# Substitutions in a nanobody against a RelE/ParE family toxin

The target is a type II toxin-antitoxin system RelE/ParE family toxin from Bacteroidales.

Target sequence: MKRYEVIITENAQQDLRDLSNTIIFEYKSPITAIRYLRGIYDEFRWLQSNAESLKIQTSKSFAKFGFNTRRINYKKMAIIYCVVANIVYIKRVIPAGTINVIK

Starting nanobody, numbered sequentially along the chain: EVQLVESGGGLVQAGESLRLSCAASGSIRYPIAIGWYRQPPGKQREGVAAIIFNGATAYAESVKGRFAISKANAKNTVYLQMNSLRPEDTAVYYCKVETLFRDYWGQGTQVTVSS

The predicted pose of the binder on its target:
């Protein structure tokens, strides 16, 4: 069984910080933010063994994220990643509804 | 590899204060939260206080206003200031670091509050 190393890019780390701040503002609950982050990290762990089981996105809206990007969702968030050899690069963690409008 | 070492526990009287320290050796990659848990005698382990990686703090209701969690980033150290201690706060206190890949636990430090 192939194993992948997961690397969270600086942009994705900033996305996670932004998400946490937003959850705390909306829900007034740091515990809710912790639970949300745990769920996202569970998806990252799933990618350690399953990163290439999801198809490469062919939509034009994904071109801005680079070549051969893939998506996995967690609640309202899209986790956008690519695979290079045995490494998963987490490119972005953004609200799924914003994929078409962000740069 | 991350190792966590707690210190600062002891025996105190009700109303007094203690400060617990949790020093982490090594580099913490992709943290979620760093926090304190406690296990009172004969009871299940429970969460006490946490810092999320973005700096926000959370507290158990039973300790709000009495305990304060803080972090010294340069020393990779997390503190728990425990004020107005009560006998009900008697427990083994554990530091936990939760990350993407694994959780790390300290060995625990005993806090005993006499009435």
């Amino acid at each position: 069984m192939k194993r992948y190393e997961v690397i969270i890019t600086e942009n994705a780390q900033q996305d996670l910080r932004d998400l946490s701040n937003t959850i705390i503002f909306e829900y007034k609950s740091p515990i809710t933010a912790i639970r949300y982050l745990r769920g996202i990290y569970d998806e990252f762990r799933w990618l350690q063994s399953n990163a290439e089981s999801l198809k490469i996105q062919t939509s034009k809206s994904f071109a801005k994220f680079g070549f051969n990007t893939r998506r996995i969702n967690y609640k309202k968030m899209a986790i956008i990643y690519c695979v290079v050899a045995n490494i998963v690069y987490i490119k972005r963690v953004i609200p799924a509804g914003t994929i078409n409008v962000i740069k | 590899e991350v190792q966590l070492v707690e210190s600062g526990g002891g025996l105190v009287q009700a109303g007094e204060s203690l400060r617990l320290s949790c020093a982490a050796s090594g580099s913490i990659r992709y943290p979620i939260a760093i926090g304190w848990y406690r296990q009172p005698p004969g009871k299940q382990r429970e969460g006490v206080a946490a810092i999320i990686f973005n700096g926000a703090t959370a507290y158990a209701e039973s300790v709000k206003g009495r305990f304060a969690i803080s972090k010294a980033n340069a020393k990779n150290t997390v503190y728990l200031q425990m004020n107005s201690l009560r006998p009900e706060d008697t427990a083994v206190y554990y530091c936990k670091v939760e990350t993407l890949f694994r959780d790390y636990w300290g060995q625990g430090t005993q806090v005993t509050v006499s009435s």

All structures and binding effects described here are computed predictions, and none has been measured.

## Round 1

Ile32 to Leu in CDR1 with Asn54 to Ser in CDR2 gives a far better predicted binder than the starting design. Leu32 keeps the packing against target Arg38 and Tyr41 and adds target Leu37, while the hydrogen bond from position 54 moves from target Asn21 to Ser20. Binder Tyr30 and Pro31 also gain backbone hydrogen bonds to target Tyr41, suggesting a better-seated CDR1, although neither substitution can be credited alone. This design becomes the incumbent, the best so far.

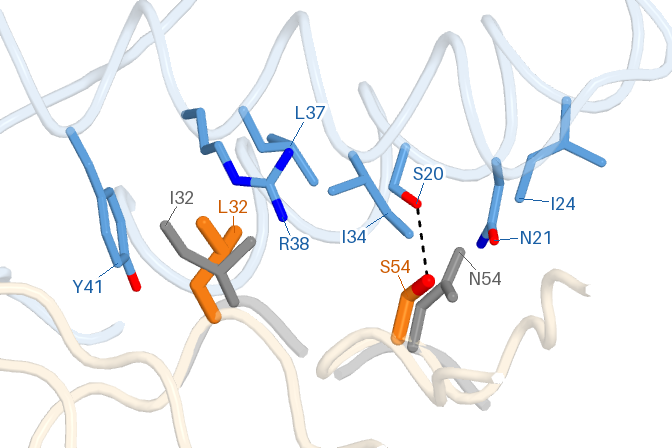
Ile32 to Leu and Asn54 to Ser near target Ser20, Asn21, Leu37 and Tyr41, with old side chains gray, new ones orange and target residues blue. Dashes in these pictures mark polar contacts in a single prediction; the text counts only contacts that most of the models share.

## Round 2

Predicted affinity after Ile52 to Val and Phe53 to Leu, both in CDR2, is reduced. Val52 retains target Ile34 and adds Pro30, and Leu53 meets the same target residues as Phe: Leu16, Arg17 and Leu37. Binder Ala56 loses target Ile24, and binder Arg29 its salt bridge to target Glu5. The smaller side chains may fill the surface less well. The incumbent stays.

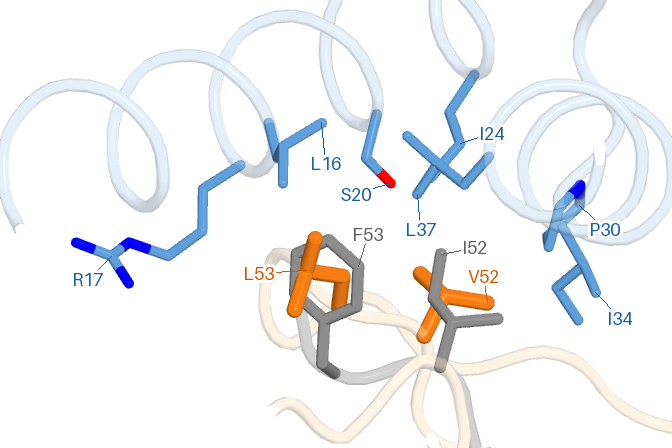
Ile52 to Val and Phe53 to Leu beside target Leu16, Pro30, Ile34 and Leu37.

## Round 3

When Arg29 to Ser and Tyr30 to Asn are introduced into the incumbent's CDR1, predicted binding is greatly weakened. Ser29 gives up the salt bridge to target Glu5. Tyr30 lies against target Ile7 and Ile8 and hydrogen-bonds to the Ile8 backbone, whereas Asn30 only grazes the target. A small polar residue probably cannot replace a ring on this nonpolar strand. Both substitutions are dropped.

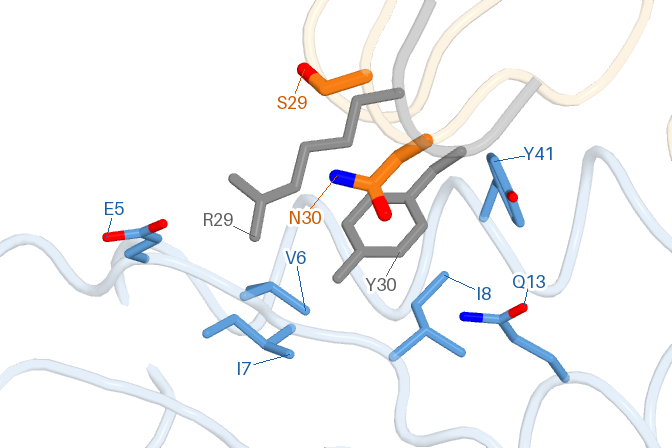
Arg29 to Ser and Tyr30 to Asn near target Glu5, Ile7, Ile8 and Tyr41.

## Round 4

Under Tyr30 to Asp, Phe53 to Met and Ser54 to Glu, modelled affinity goes down sharply. Asp30 still touches target Ile8 but loses Ile7 and the hydrogen bond to the Ile8 backbone. Glu54 lacks serine's bond to target Ser20. Met53 preserves the contacts of Phe, so the two acidic residues are the likelier cause. The incumbent is kept.

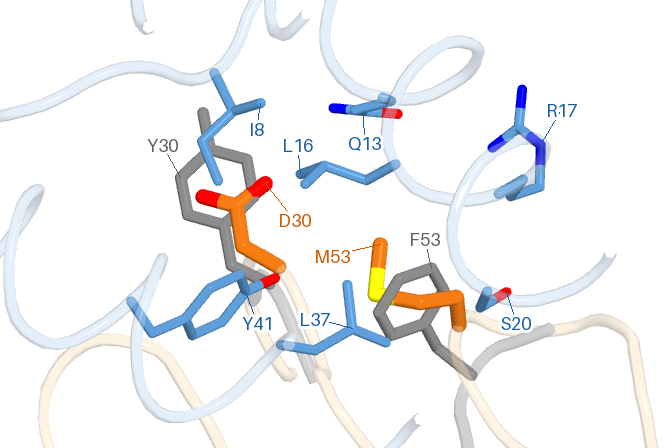
Tyr30 to Asp and Phe53 to Met near target Ile8, Leu16, Leu37 and Tyr41.

## Round 5

With Arg29 to Tyr, Ile52 to Trp and Leu100 to Arg, the expected affinity moves far downward. No reliable complex is modelled, so only the old contacts offer clues. In the incumbent, CDR3's Leu100 nestles among target Val6, Ile8, Tyr41 and Phe44, a hydrophobic patch that should suit a charge poorly. Trp52 may also crowd target Ile34, and Tyr29 removes the charge facing target Glu5. None is retained.

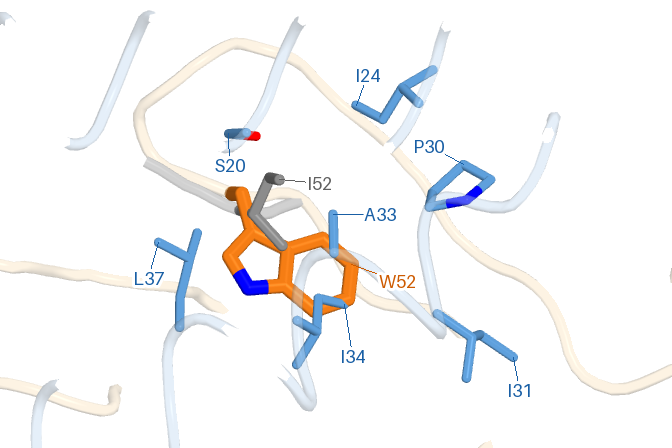
Ile52 to Trp, laid onto the earlier design's pose, near target Ile24, Pro30 and Ile34.

## Round 6

The form carrying Thr57 to Lys and Leu100 to Trp is predicted to perform far worse than the incumbent. Its placement on the target is uncertain. Thr57 in CDR2 only brushes target Pro30, so suspicion falls on Trp100, which is hydrophobic but perhaps too bulky for leucine's site. The pair is discarded.

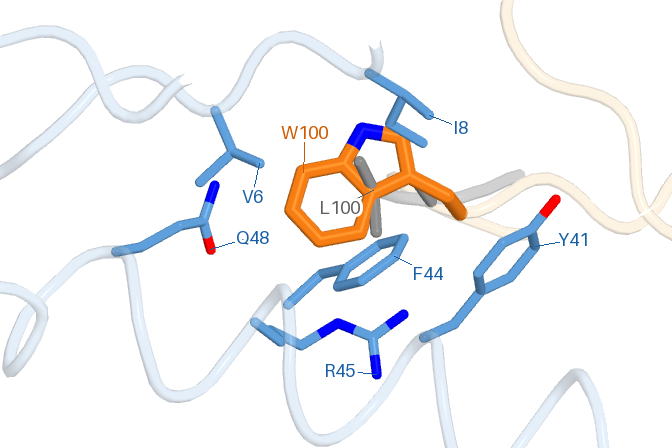
Leu100 to Trp among target Val6, Ile8, Tyr41 and Phe44.

## Round 7

Tyr30 to Met, Leu32 to Phe and Ile52 to Glu together make a much poorer predicted binder. Again there is no dependable model of the complex. Met30 lacks tyrosine's hydroxyl, Phe32 adds bulk where leucine meets target Leu37 and Tyr41, and Glu52 replaces the nonpolar partner of target Ile34 with a charge. Any of these could be responsible, and the incumbent stands.

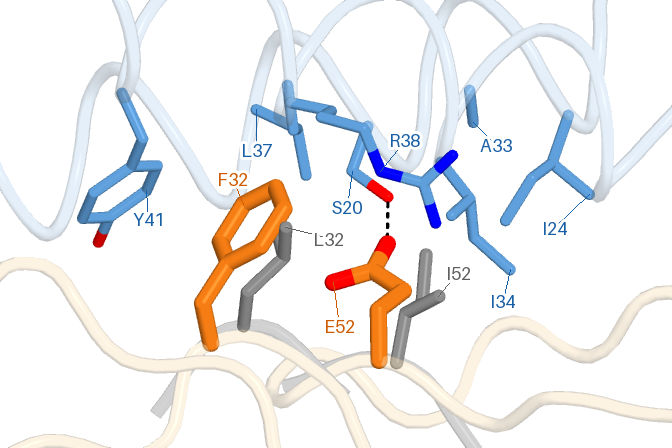
Leu32 to Phe and Ile52 to Glu near target Ile34, Leu37, Arg38 and Tyr41.

## Round 8

Computed affinity after Thr57 to Met and Leu100 to Asp is greatly reduced. The variant finds no convincing orientation on the target. Position 57 is peripheral, while a carboxylate in leucine's hydrophobic site would have to shed water with little in return, making Asp100 the more plausible culprit. Neither is kept.

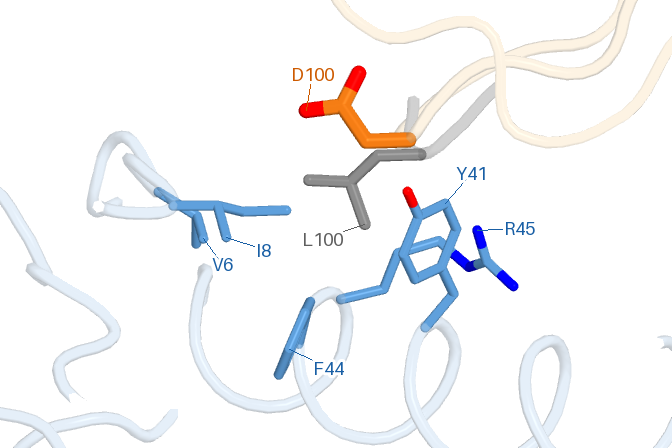
Leu100 to Asp, laid onto the earlier design's pose, near target Val6, Ile8, Tyr41 and Phe44.

## Round 9

When Thr57 to Ala and Thr99 to Gly are introduced, predicted binding is left essentially unchanged. Before and after, position 57 only skims target Pro30, and position 99 in CDR3 only skims target Tyr41 and Arg45. These threonine side chains appear to contribute little. With no gain, the incumbent remains.

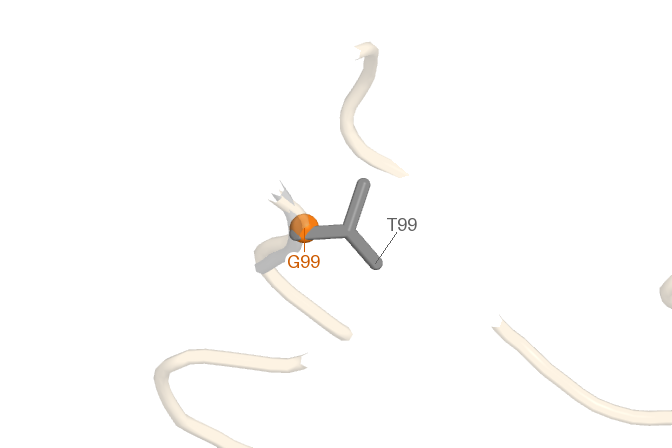
Thr99 to Gly, with no target residue close enough to be drawn.

## Round 10

Under Ala50 to Lys, Phe53 to Asp and Leu100 to Met, expected affinity falls steeply. Lys50 in CDR2 presses on target Ile34, which Ala only grazes, but Asp53 abandons target Leu16, Arg17 and Leu37. Met100 keeps leucine's packing yet loses the backbone hydrogen bond to target Arg45, and CDR1's backbone bonds to target Tyr41 disappear. The damage seems spread across the loops, and the variant is set aside.

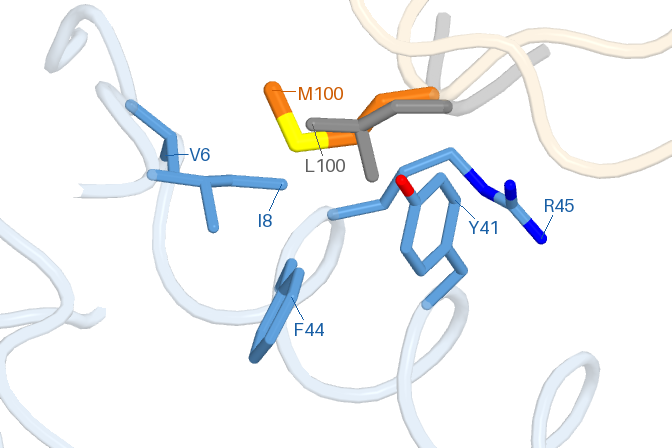
Leu100 to Met near target Val6, Ile8, Phe44 and Arg45.

## Round 11

With Leu32 to Ile and Phe53 to Asn, the modelled affinity hardly moves. Ile32 meets the same target residues as Leu. Asn53 loses target Leu16 and Arg17 but keeps Leu37 and hydrogen-bonds to Ser20, while binder Ser54 switches to target Asn21. The new bonds may offset the lost packing. The incumbent is unchanged.

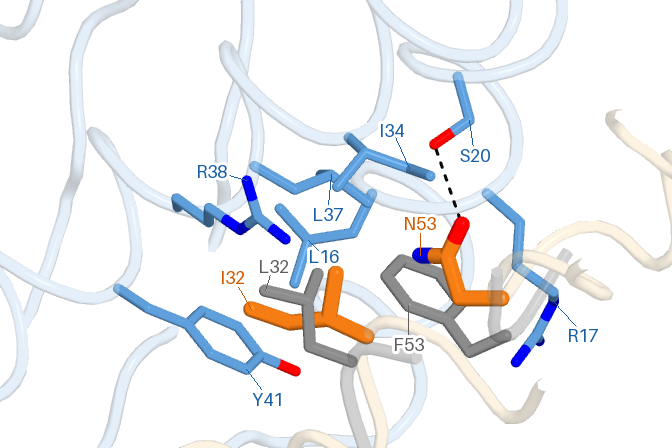
Leu32 to Ile and Phe53 to Asn near target Leu16, Ser20, Leu37 and Tyr41.

## Round 12

The form with Pro31 to Leu, Phe53 to Met and Phe101 to Arg is predicted to perform better than the incumbent. Leu31 preserves the backbone hydrogen bond to target Tyr41. Flexible Met53 holds target Leu16 and Leu37, leaving Arg17 to binder Ser54, and binder Ile52 gains target Pro30. Arg101 in CDR3 gives up target Gln48 without finding a lasting partner, and the Arg29 salt bridge to target Glu5 lapses. These contacts do not clearly explain the gain. All three substitutions pass into the new incumbent.

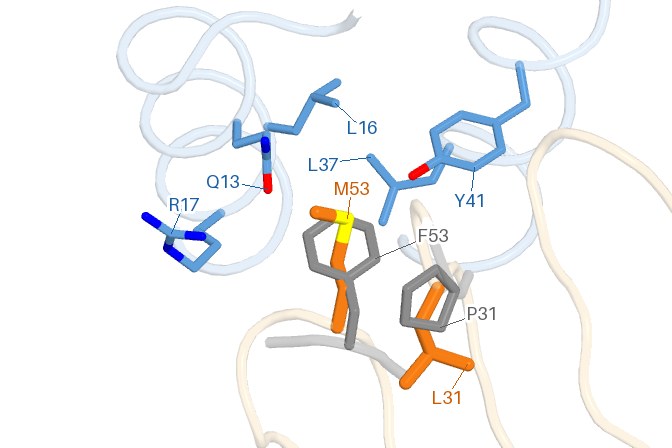
Pro31 to Leu and Phe53 to Met near target Leu16, Arg17, Leu37 and Tyr41.

## Round 13

Met53 to Asn, Thr57 to Ala and Thr99 to His yield a far worse predicted binder. Ala57 stays marginal, and His99 keeps threonine's backbone hydrogen bond to target Arg45. Asn53 loses target Leu16 and Leu37 and, unlike in round 11, forms no bond to Ser20. Binder Leu31 also loses its bond to target Tyr41. Asparagine at 53 may be tolerable only when it finds a partner. The incumbent holds.

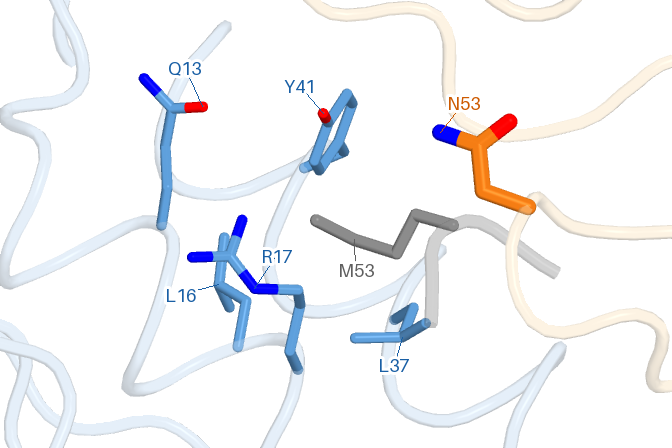
Met53 to Asn near target Leu16, Arg17 and Leu37.

## Round 14

Predicted affinity after Leu32 to Tyr and Ala58 to Pro is reduced. Tyr32 still meets target Leu37, Arg38 and Tyr41, and Pro58 in CDR2 still meets target Pro30. However, binder Tyr30 and Leu31 lose their backbone hydrogen bonds to target Tyr41, suggesting that the larger ring displaces CDR1. Both substitutions are dropped.

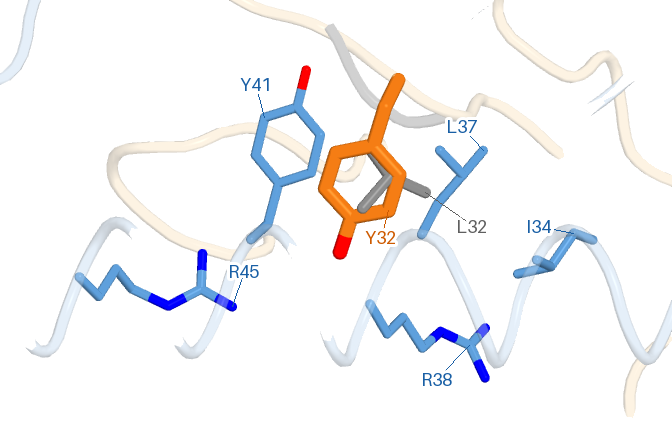
Leu32 to Tyr against target Leu37, Arg38 and Tyr41.

## Round 15

When Tyr59 to Asn and Glu98 to Ser enter the incumbent, modelled binding is weakened. Tyr59 in CDR2 has only a faint contact with target Ile31 to lose. Glu98 in CDR3 forms a salt bridge with target Arg38, which short, neutral Ser cannot replace, and this is the likelier cost. The incumbent stays.

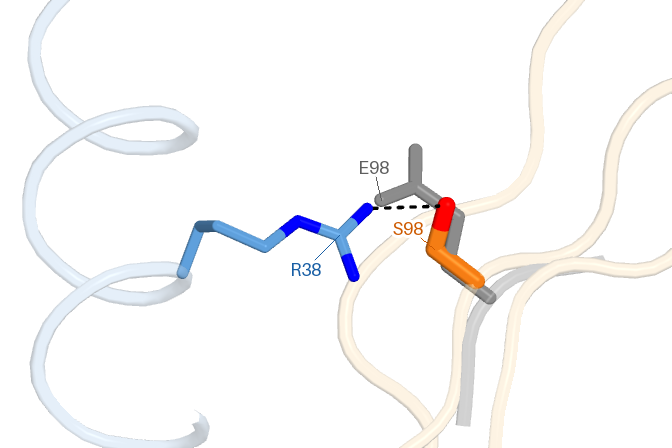
Glu98 to Ser beside target Arg38.

## Round 16

Under Leu32 to Trp and Leu100 to Glu, computed affinity goes down sharply. No trustworthy arrangement of the complex emerges. Both leucines rest against target Tyr41 in the incumbent, and the result fits the earlier signs that position 32 resists bulk and position 100 resists charge. Neither is carried forward.

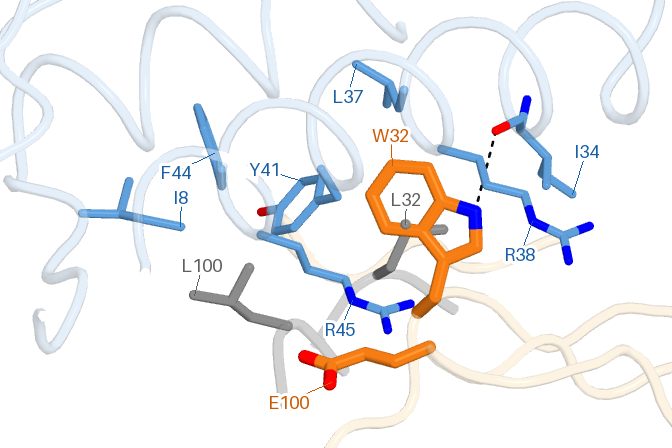
Leu32 to Trp and Leu100 to Glu near target Leu37, Tyr41 and Phe44.

## Round 17

With Tyr30 to Asn, Leu31 to Tyr and Ala58 to Val, the expected affinity moves far downward. Asn30 loses target Ile7 and Ile8 and only brushes Gln13, and neither it nor Tyr31 keeps a backbone hydrogen bond to target Tyr41. Val58 retains target Pro30, so the loosened CDR1 probably accounts for the decline. The variant is discarded.

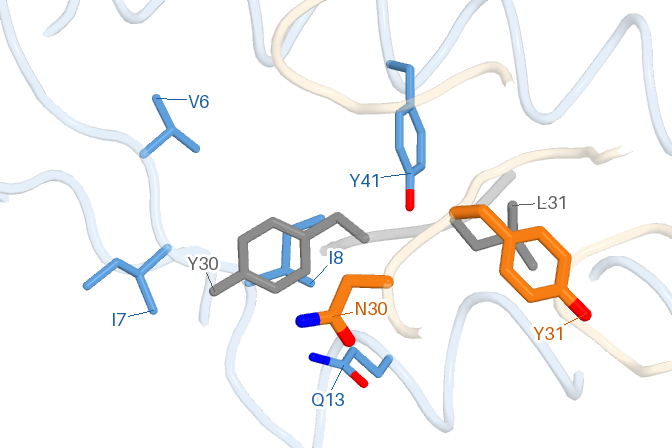
Tyr30 to Asn and Leu31 to Tyr near target Ile7, Ile8, Gln13 and Tyr41.

## Round 18

The form with Ile52 to Val and Tyr59 to Ser is predicted to perform far worse than the incumbent. Val52 keeps target Ile34 but loses Pro30, and Ser59 loses a light touch on target Ile31. Such modest changes do not explain so large a fall, although Val52 and the removal of Tyr59 each accompanied an earlier decline. The incumbent is retained.

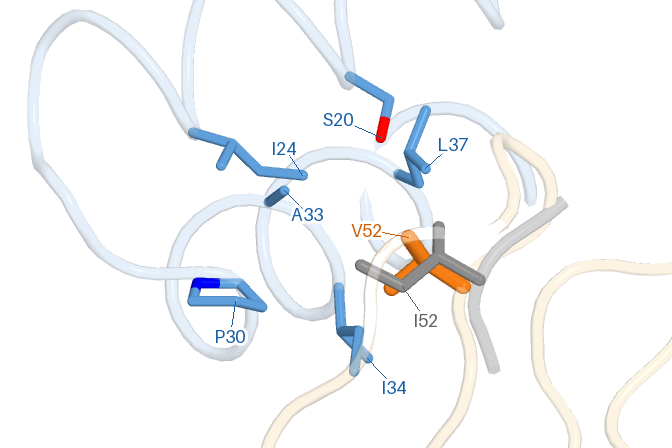
Ile52 to Val near target Ile24, Pro30 and Ile34.

## What this target wants from a binder

The best design is that of round 12, which carries Pro31 to Leu, Ile32 to Leu, Phe53 to Met, Asn54 to Ser and Phe101 to Arg. Its interface is confidently modelled, and it is predicted to bind far better than the start.

Final sequence: EVQLVESGGGLVQAGESLRLSCAASGSIRYLLAIGWYRQPPGKQREGVAAIIMSGATAYAESVKGRFAISKANAKNTVYLQMNSLRPEDTAVYYCKVETLRRDYWGQGTQVTVSS

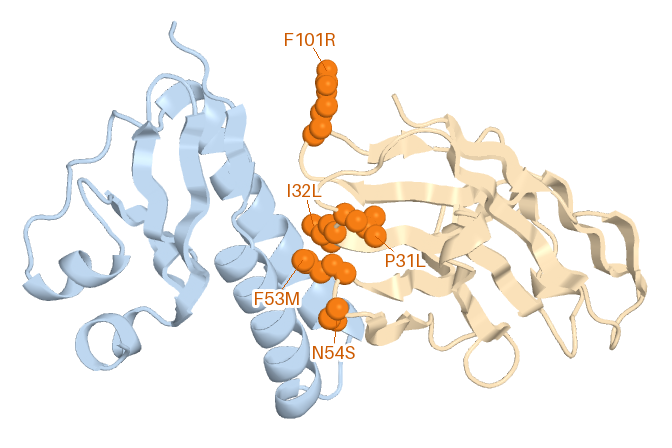
The final complex, with the target pale blue, the binder pale orange and side chains that differ from the start as orange spheres.

Because the substitutions came in groups, preferences at single positions are inferences. The predictions favor a binder built around target Tyr41, with backbone hydrogen bonds from positions 30 and 31 and medium-sized aliphatic side chains alongside: Leu or Ile at 32, and Leu at 100, which also reaches target Val6 and Phe44. They favor Tyr at 30 to cover target Ile7 and Ile8 and hydrogen-bond to that strand.

In CDR2, they favor Ile at 52 against target Pro30 and Ile34, Met or Phe at 53 against target Leu16 and Leu37, and a small hydrogen-bonding residue such as Ser at 54. Target Arg38 is best met by Glu98, with a further hydrogen bond from framework Tyr37. Positions 57 and 99 appear to tolerate smaller side chains.

The predictions argue against charges at 30, 52, 53 and 100, against aromatic bulk at 32, 52 and 100, and against shrinking Tyr30, Ile52 or Tyr59.